# Side-chain requirements of a minibinder against a Bacillales group-specific protein

A phenylalanine in a loop of the target, a group-specific protein from Bacillales, lies against a row of aliphatic side chains on the second helix of a 63-residue minibinder. Helices and strands of the target supply much of the surrounding site.

Target sequence: MSTGIPRSNFRLIEREYEDVIEEIRNGAAGLPSDPPGAIRKTIVFKDLTKLSCQEIISEGIIEFYQYDFYDNDGNIVMKFHSEPHEDKKYQTDTEPFHMHVRKDEHDLKASVRLPNKHFKELVQIINLIITSPHLHYAFTQQGGNATTVSVKKGKPVKRKR

Starting binder sequence: MSEQQKRLKEEIKELKEEVGDKNKKIMILLLLLESLVENEELEDFVERFLRRVKRLWEEFKRQ

Predicted starting complex, target first:
């Protein structure tokens, strides 16, 4: 399922966000950015967090994308993907657009698949990332541990006080 | 079907309406919370984070 979104303009992004972007690197695999193909870029922010960007391009349009956000230690924090789940039971209301968020600091691969209504384009994702610089800590320190420990004991103690 | 989830969704909706276009940063945080609240495993995190966003909003209004 195509996204209908034109391929991203990384030169423009680097210019418009120069106050927060340290550099934009070519991907580790060195994939060519030439049509018809894939674009793989890594946006390095000045706080050393990174957004790994992969766009699969067909006729100038993003067929699907994967934008993965890493903290400054290289751990995944959030993923923004545009591929629908093959099994309809797991599809969200916003397919093909969805998010993954880390739910457990101690298991970096454990994630929750969520609908993505508002952060579908790369610029919107960058705006989220730069607006919430503590997103990693708030998400992993409080939510993950609290969710893992207290909810399964029968009562959300902190919620019901 | 969580009562907590229903309450959090309503609180987020109400705060979005109050914030409107007055503070873009706070609105972006509320939009993120709107996605997170769909999963019941994240309700404790959402409630805590929403409390912080409400505090940011009250501080903004006092300026």
């Amino acid at each position: 399922m195509s996204t209908g979104i034109p391929r991203s303009n990384f030169r423009l992004i680097e210019r418009e966000y120069e106050d927060v972007i340290e550099e934009i690197r070519n991907g580790a695999a060195g994939l060519p950015s030439d049509p018809p193909g894939a674009i793989r870029k890594t946006i390095v922010f000045k706080d050393l967090t990174k957004l790994s960007c992969q766009e699969i391009i067909s006729e100038g349009i993003i067929e699907f994308y994967q934008y993965d956000f890493y903290d400054n230690d290289g751990n995944i924090v959030m993923k923004f993907h545009s591929e629908p789940h093959e099994d309809k039971k797991y599809q969200t209301d916003t397919e093909p657009f969805h998010m993954h968020v880390r739910k457990d600091e101690h298991d970096l691969k454990a994630s929750v698949r969520l609908p993505n209504k508002h952060f579908k384009e790369l610029v919107q994702i960058i705006n989220l990332i730069i607006t919430s610089p503590h997103l990693h800590y708030a998400f992993t320190q409080q939510g993950g541990n609290a969710t893992t420990v207290s909810v399964k004991k029968g009562k959300p103690v902190k919620r019901k006080r | 079907m969580s009562e907590q989830q229903k309450r959090l969704k309503e609180e987020i909706k109400e705060l979005k309406e109050e914030v409107g276009d007055k503070n873009k940063k706070i609105m972006i945080l509320l939009l993120l919370l709107e996605s997170l609240v769909e999963n019941e495993e994240l309700e404790d995190f959402v409630e805590r984070f929403l409390r912080r966003v409400k505090r940011l909003w009250e501080e903004f209004k006092r300026q």

All structures here are predicted, and every change in binding is a computational estimate rather than a measurement. Each design adds one binder mutation to the running best and is compared with it.

## The faces of helices 2 and 3

Leu36Lys, in helix 2, produces a large predicted loss. The original leucine rests against target Val101 and Phe139, whereas the lysine design cannot be placed reliably on the target. A charged group is probably costly to bury among such nonpolar neighbours.

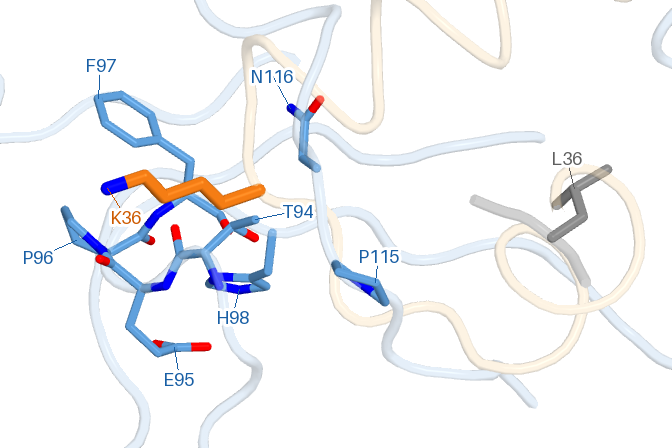
Leu36Lys laid onto the earlier pose near target Pro96, Phe97, His98 and Pro115, with the old side chain in gray, the new in orange and target residues in blue. Throughout, dashed lines are the polar contacts of just the one model drawn; the text goes by what most predictions agree on, which may be fewer bonds.

Ile28Glu, earlier in the same helix, is predicted to bind more weakly. Isoleucine covers target Phe119, Leu128 and Thr131, and with glutamate no dependable binding arrangement emerges. This largely hydrophobic patch presumably offers a carboxylate little in exchange for its lost water.

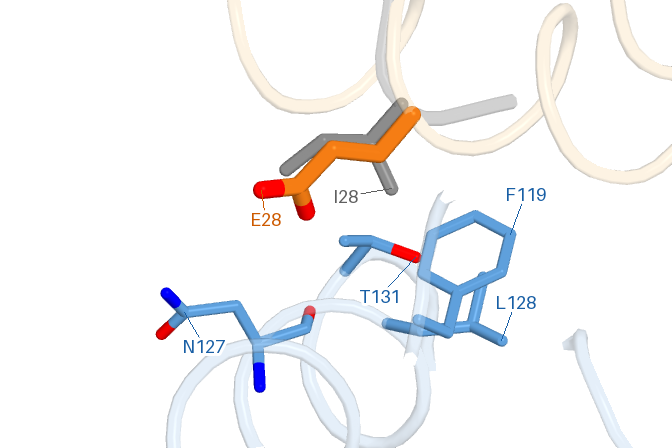
Ile28Glu with target Phe119, Asn127, Leu128 and Thr131.

Lys25Thr, another turn back along helix 2, is predicted to be harmless but brings no gain, so it is not kept. Both side chains touch target Thr131, suggesting that this contact needs neither the length nor the charge of lysine.

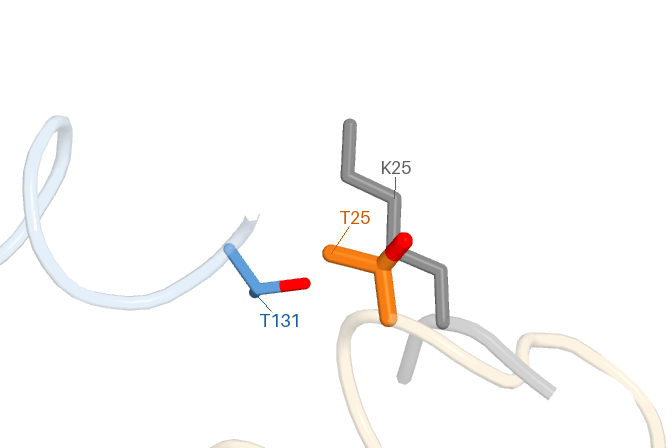
Lys25Thr beside target Thr131.

In helix 3, Glu47Trp leaves predicted affinity about the same. Neither residue keeps a consistent contact with the target, so the added aromatic surface apparently goes unused.

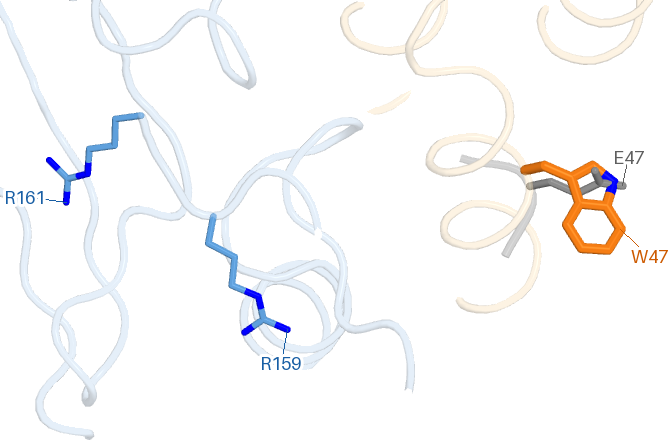
Glu47Trp with target Arg159 and Arg161.

Glu34Gly, in helix 2, comes out far behind in the prediction. It removes the side chain that hydrogen bonds to target His118, and the binder's placement becomes uncertain. The missing bond may be responsible, although glycine also tends to destabilize helices, and this design cannot separate the two effects.

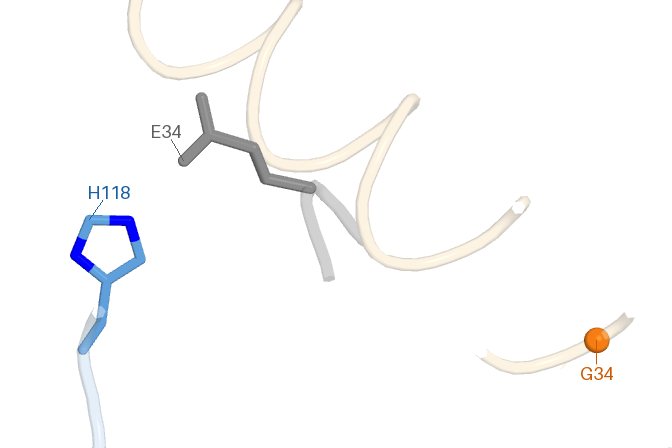
Glu34Gly laid onto the earlier pose beside target His118.

Arg48Trp makes little predicted difference. This helix 3 position exchanges a contact with target Gln142 for one with Ala138, plausibly a trade of similar value.

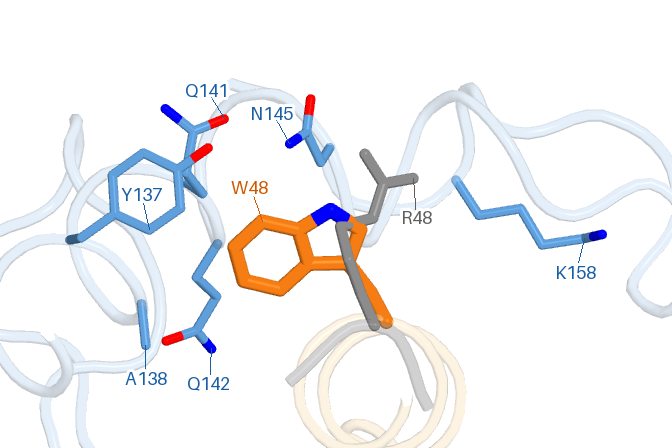
Arg48Trp near target Tyr137, Ala138, Gln141 and Gln142.

The Ile28Val design comes out level in the prediction. Valine, one carbon smaller, still meets target Phe119 and Leu128 but no longer reaches Thr131. Elsewhere, binder Asn39 gains a contact with target Leu114, and binder Glu41 loses its salt bridge to target Lys103. Set beside the glutamate design, this suggests that hydrophobic cover matters more here than the exact shape of isoleucine.

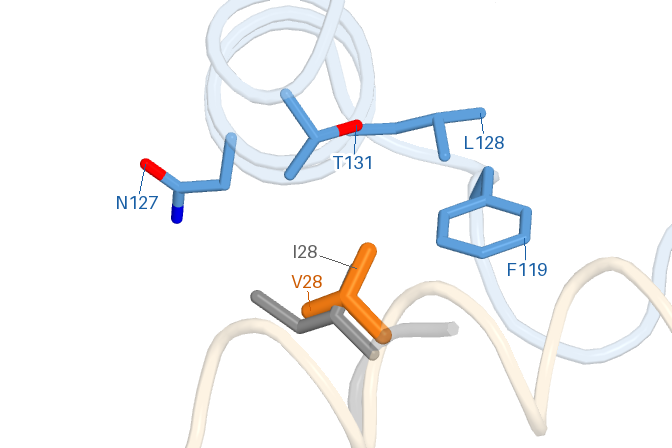
Ile28Val with target Phe119, Asn127, Leu128 and Thr131.

Leu36Met is predicted to be neutral. Methionine keeps the contact with target Phe139 and meets Leu114 in place of Val101, while binder Leu32 picks up target Met99. A flexible nonpolar chain thus seems acceptable where lysine is not. The starting sequence remains the running best.

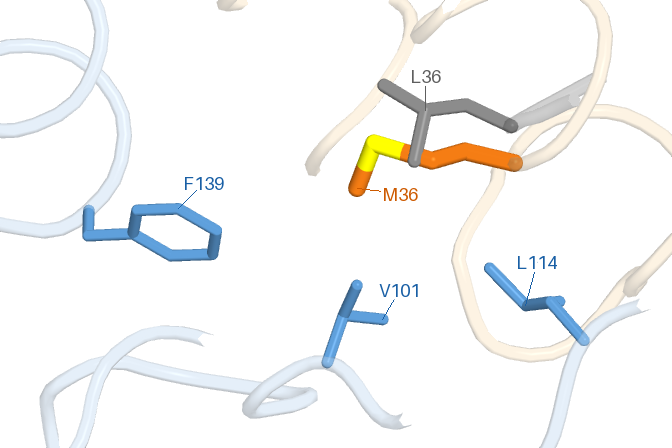
Leu36Met among target Val101, Leu114 and Phe139.

## The connecting loop and the middle of helix 2

Asn39Ser, in the loop between helices 2 and 3, is predicted to be helpful and gives the new running best. Asparagine lies against target Val112, while serine only grazes Val112 and Leu114. These contacts do not explain the gain, though a smaller residue might suit the turn better.

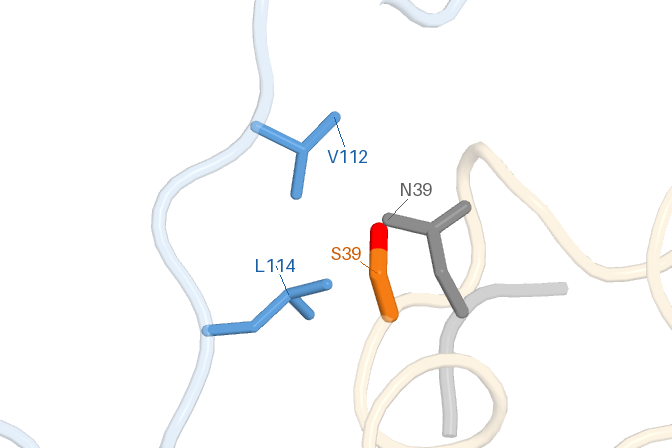
Asn39Ser beside target Val112 and Leu114.

With Ser39 carried forward, Leu31Ile lowers predicted affinity. Both isomers contact target His118 and Phe119, but other interactions disappear: the hydrogen bond from binder Glu34 to target His118, that from binder Ser35 to the backbone of target Pro115, and the contact of binder Leu36 with target Phe139. Isoleucine branches closer to the backbone and may disturb how the helix sits against the target loop.

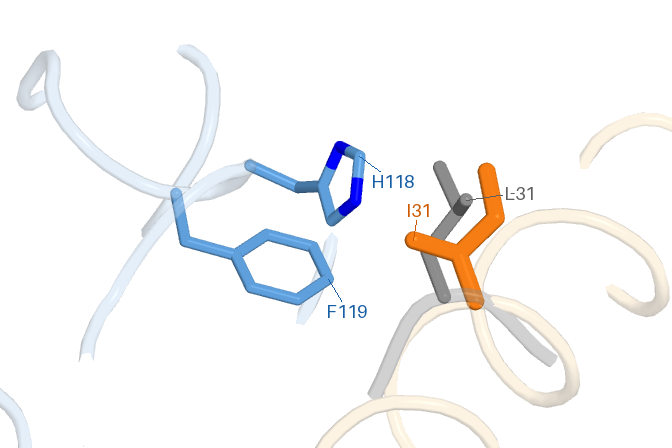
Leu31Ile against target His118 and Phe119.

Leu32Phe comes out ahead in the prediction and joins Ser39 in the running best. Leucine touches target Phe119, Leu128 and Phe139; the ring keeps these and also reaches Met78, Met99 and Val101 in the strands and Leu135 in a helix. The binder shifts, and its Leu36 loses contact with target Phe139. The larger side chain probably fills a hydrophobic pocket that leucine only partly occupies.

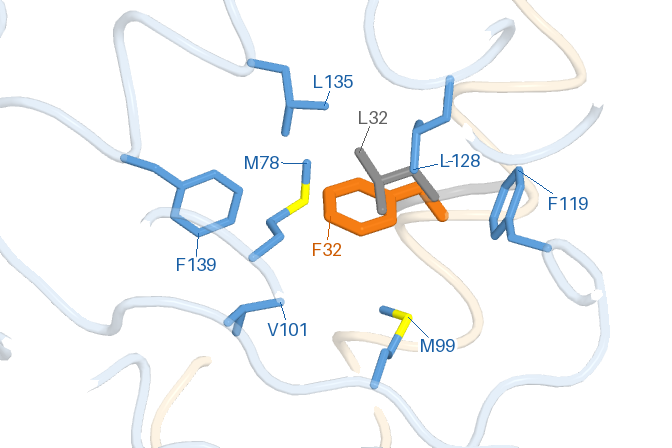
Leu32Phe among target Met78, Met99, Val101, Phe119, Leu128, Leu135 and Phe139.

## The central pocket and its borders

Phe49Asn, in helix 3, is predicted to be very harmful. Phenylalanine leans on target His134 and Leu135, and the asparagine design has no well-defined bound position. A short polar amide is probably a poor substitute against this surface, and it is also less favorable within a helix.

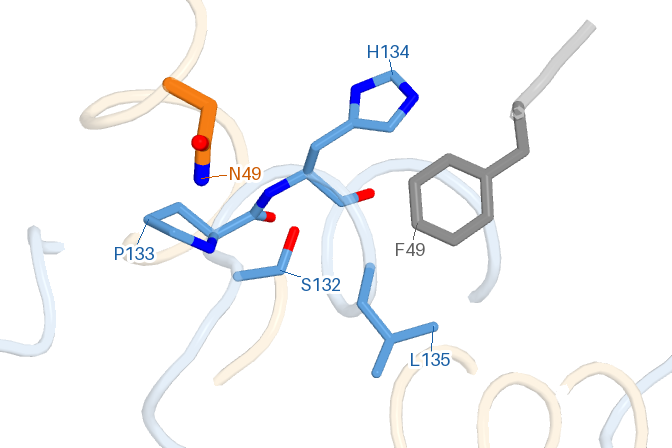
Phe49Asn laid onto the earlier pose near target Ser132, Pro133, His134 and Leu135.

With Leu36Gln, predicted affinity is much lower. Glutamine still touches target Val101, as leucine does, but the binder moves and its Phe32 parts from target Phe139. Since similarly sized methionine is tolerated in the starting sequence and lysine is not, polarity is the likely difficulty.

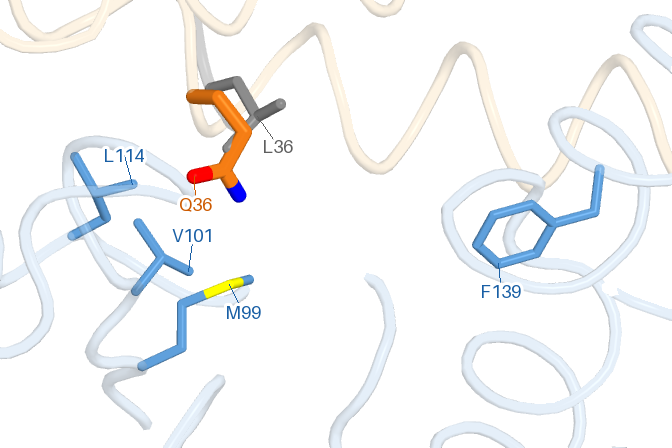
Leu36Gln with target Met99, Val101, Leu114 and Phe139.

The Phe32Tyr design is predicted to bind more tightly and becomes the running best. As the binder repositions, the ring retains target Met78, Met99, Phe119 and Leu128, gives up Val101, Leu135 and Phe139, and gains a hydrogen bond to His136. Tyrosine seems to suit a pocket that is mostly nonpolar yet offers a partner for its hydroxyl, even though it touches fewer residues.

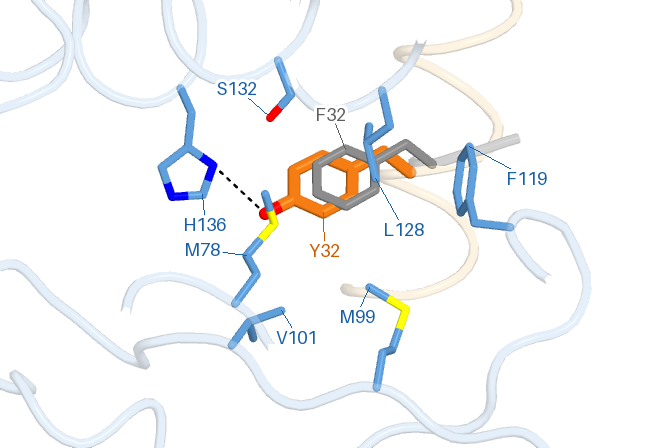
Phe32Tyr among target Met78, Met99, Phe119, Leu128 and His136.

Ile28Ala, made alongside Tyr32 and Ser39, brings a large predicted loss. Most of the side chain that covers target Phe119, Leu128 and Thr131 is removed, and no reliable complex results. Taken with valine and glutamate, alanine suggests that this position needs some bulk as well as nonpolar character.

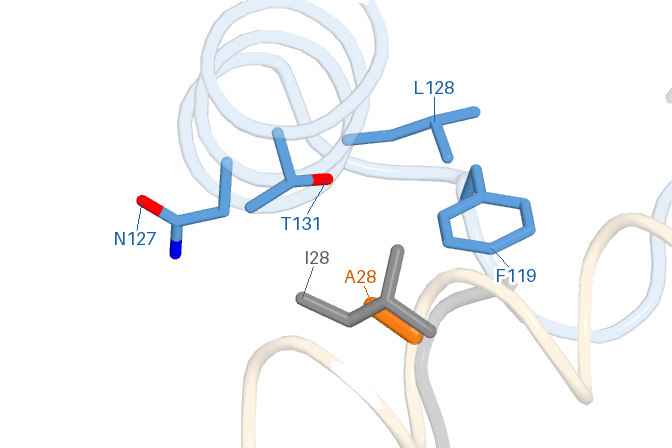
Ile28Ala with target Phe119, Asn127, Leu128 and Thr131.

Phe49Ala falls behind in the prediction. In the running best the ring sits against target Leu135 and Phe139, whereas alanine only brushes Leu135 and Ala138. Binder Leu33 and Leu56 gain contacts with target Leu135 and His134, respectively, but these apparently do not make up for the ring. Both substitutions at position 49 point to a need for a large hydrophobic surface.

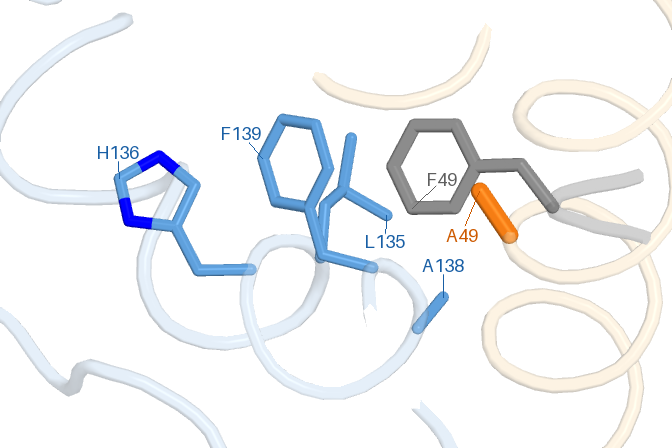
Phe49Ala near target Leu135, His136, Ala138 and Phe139.

Arg52Val, a turn further along helix 3, is predicted to bind far more weakly. Arginine lies against target Phe139, while valine contacts Ala146 instead. The long chain and flat, charged end of arginine suit an aromatic face, and valine may be too short to replace them. Its lower helix propensity could also contribute.

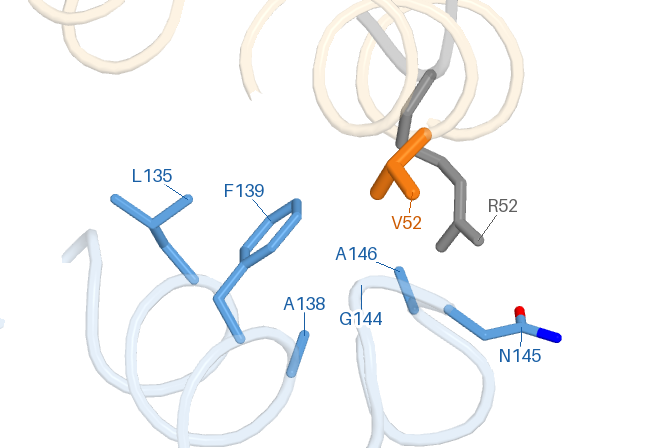
Arg52Val with target Leu135, Ala138, Phe139 and Ala146.

## The assembled interface

The best design overall carries Asn39Ser and Leu32Tyr, the latter reached by way of phenylalanine. It comes out far ahead of the starting binder in the prediction, and its interface is modelled with confidence.

Final binder sequence: MSEQQKRLKEEIKELKEEVGDKNKKIMILLLYLESLVESEELEDFVERFLRRVKRLWEEFKRQ

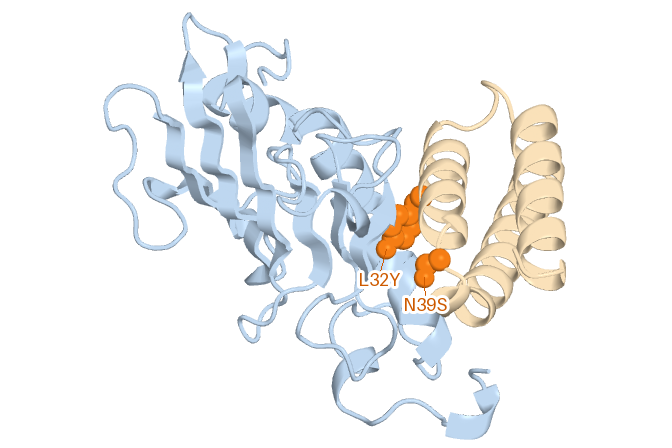
The whole final complex, with the target in pale blue, the binder in pale orange and the side chains changed by Leu32Tyr and Asn39Ser as orange spheres.

The predictions favor an aromatic residue at binder position 32, in the pocket lined by target Met78, Met99, Phe119 and Leu128, and preferably a tyrosine that can hydrogen bond to His136. On either side they favor medium-sized nonpolar residues: isoleucine or valine at 28, against target Phe119 and Leu128, and leucine or methionine at 36, near target Val101 and Leu114. Binder Leu31 and the hydrogen-bonding Glu34 are best retained against the target loop that carries His118.

On helix 3, the predictions favor the ring of Phe49 and the long side chain of Arg52 around target Phe139, and in the connecting loop they prefer serine to asparagine at 39. Binder positions 25, 47 and 48 appear permissive, although each is tested with only one substitution. The changes to avoid are charge at 28, charged or polar side chains at 36, branching near the backbone at 31, and much smaller side chains at 28, 34, 49 or 52.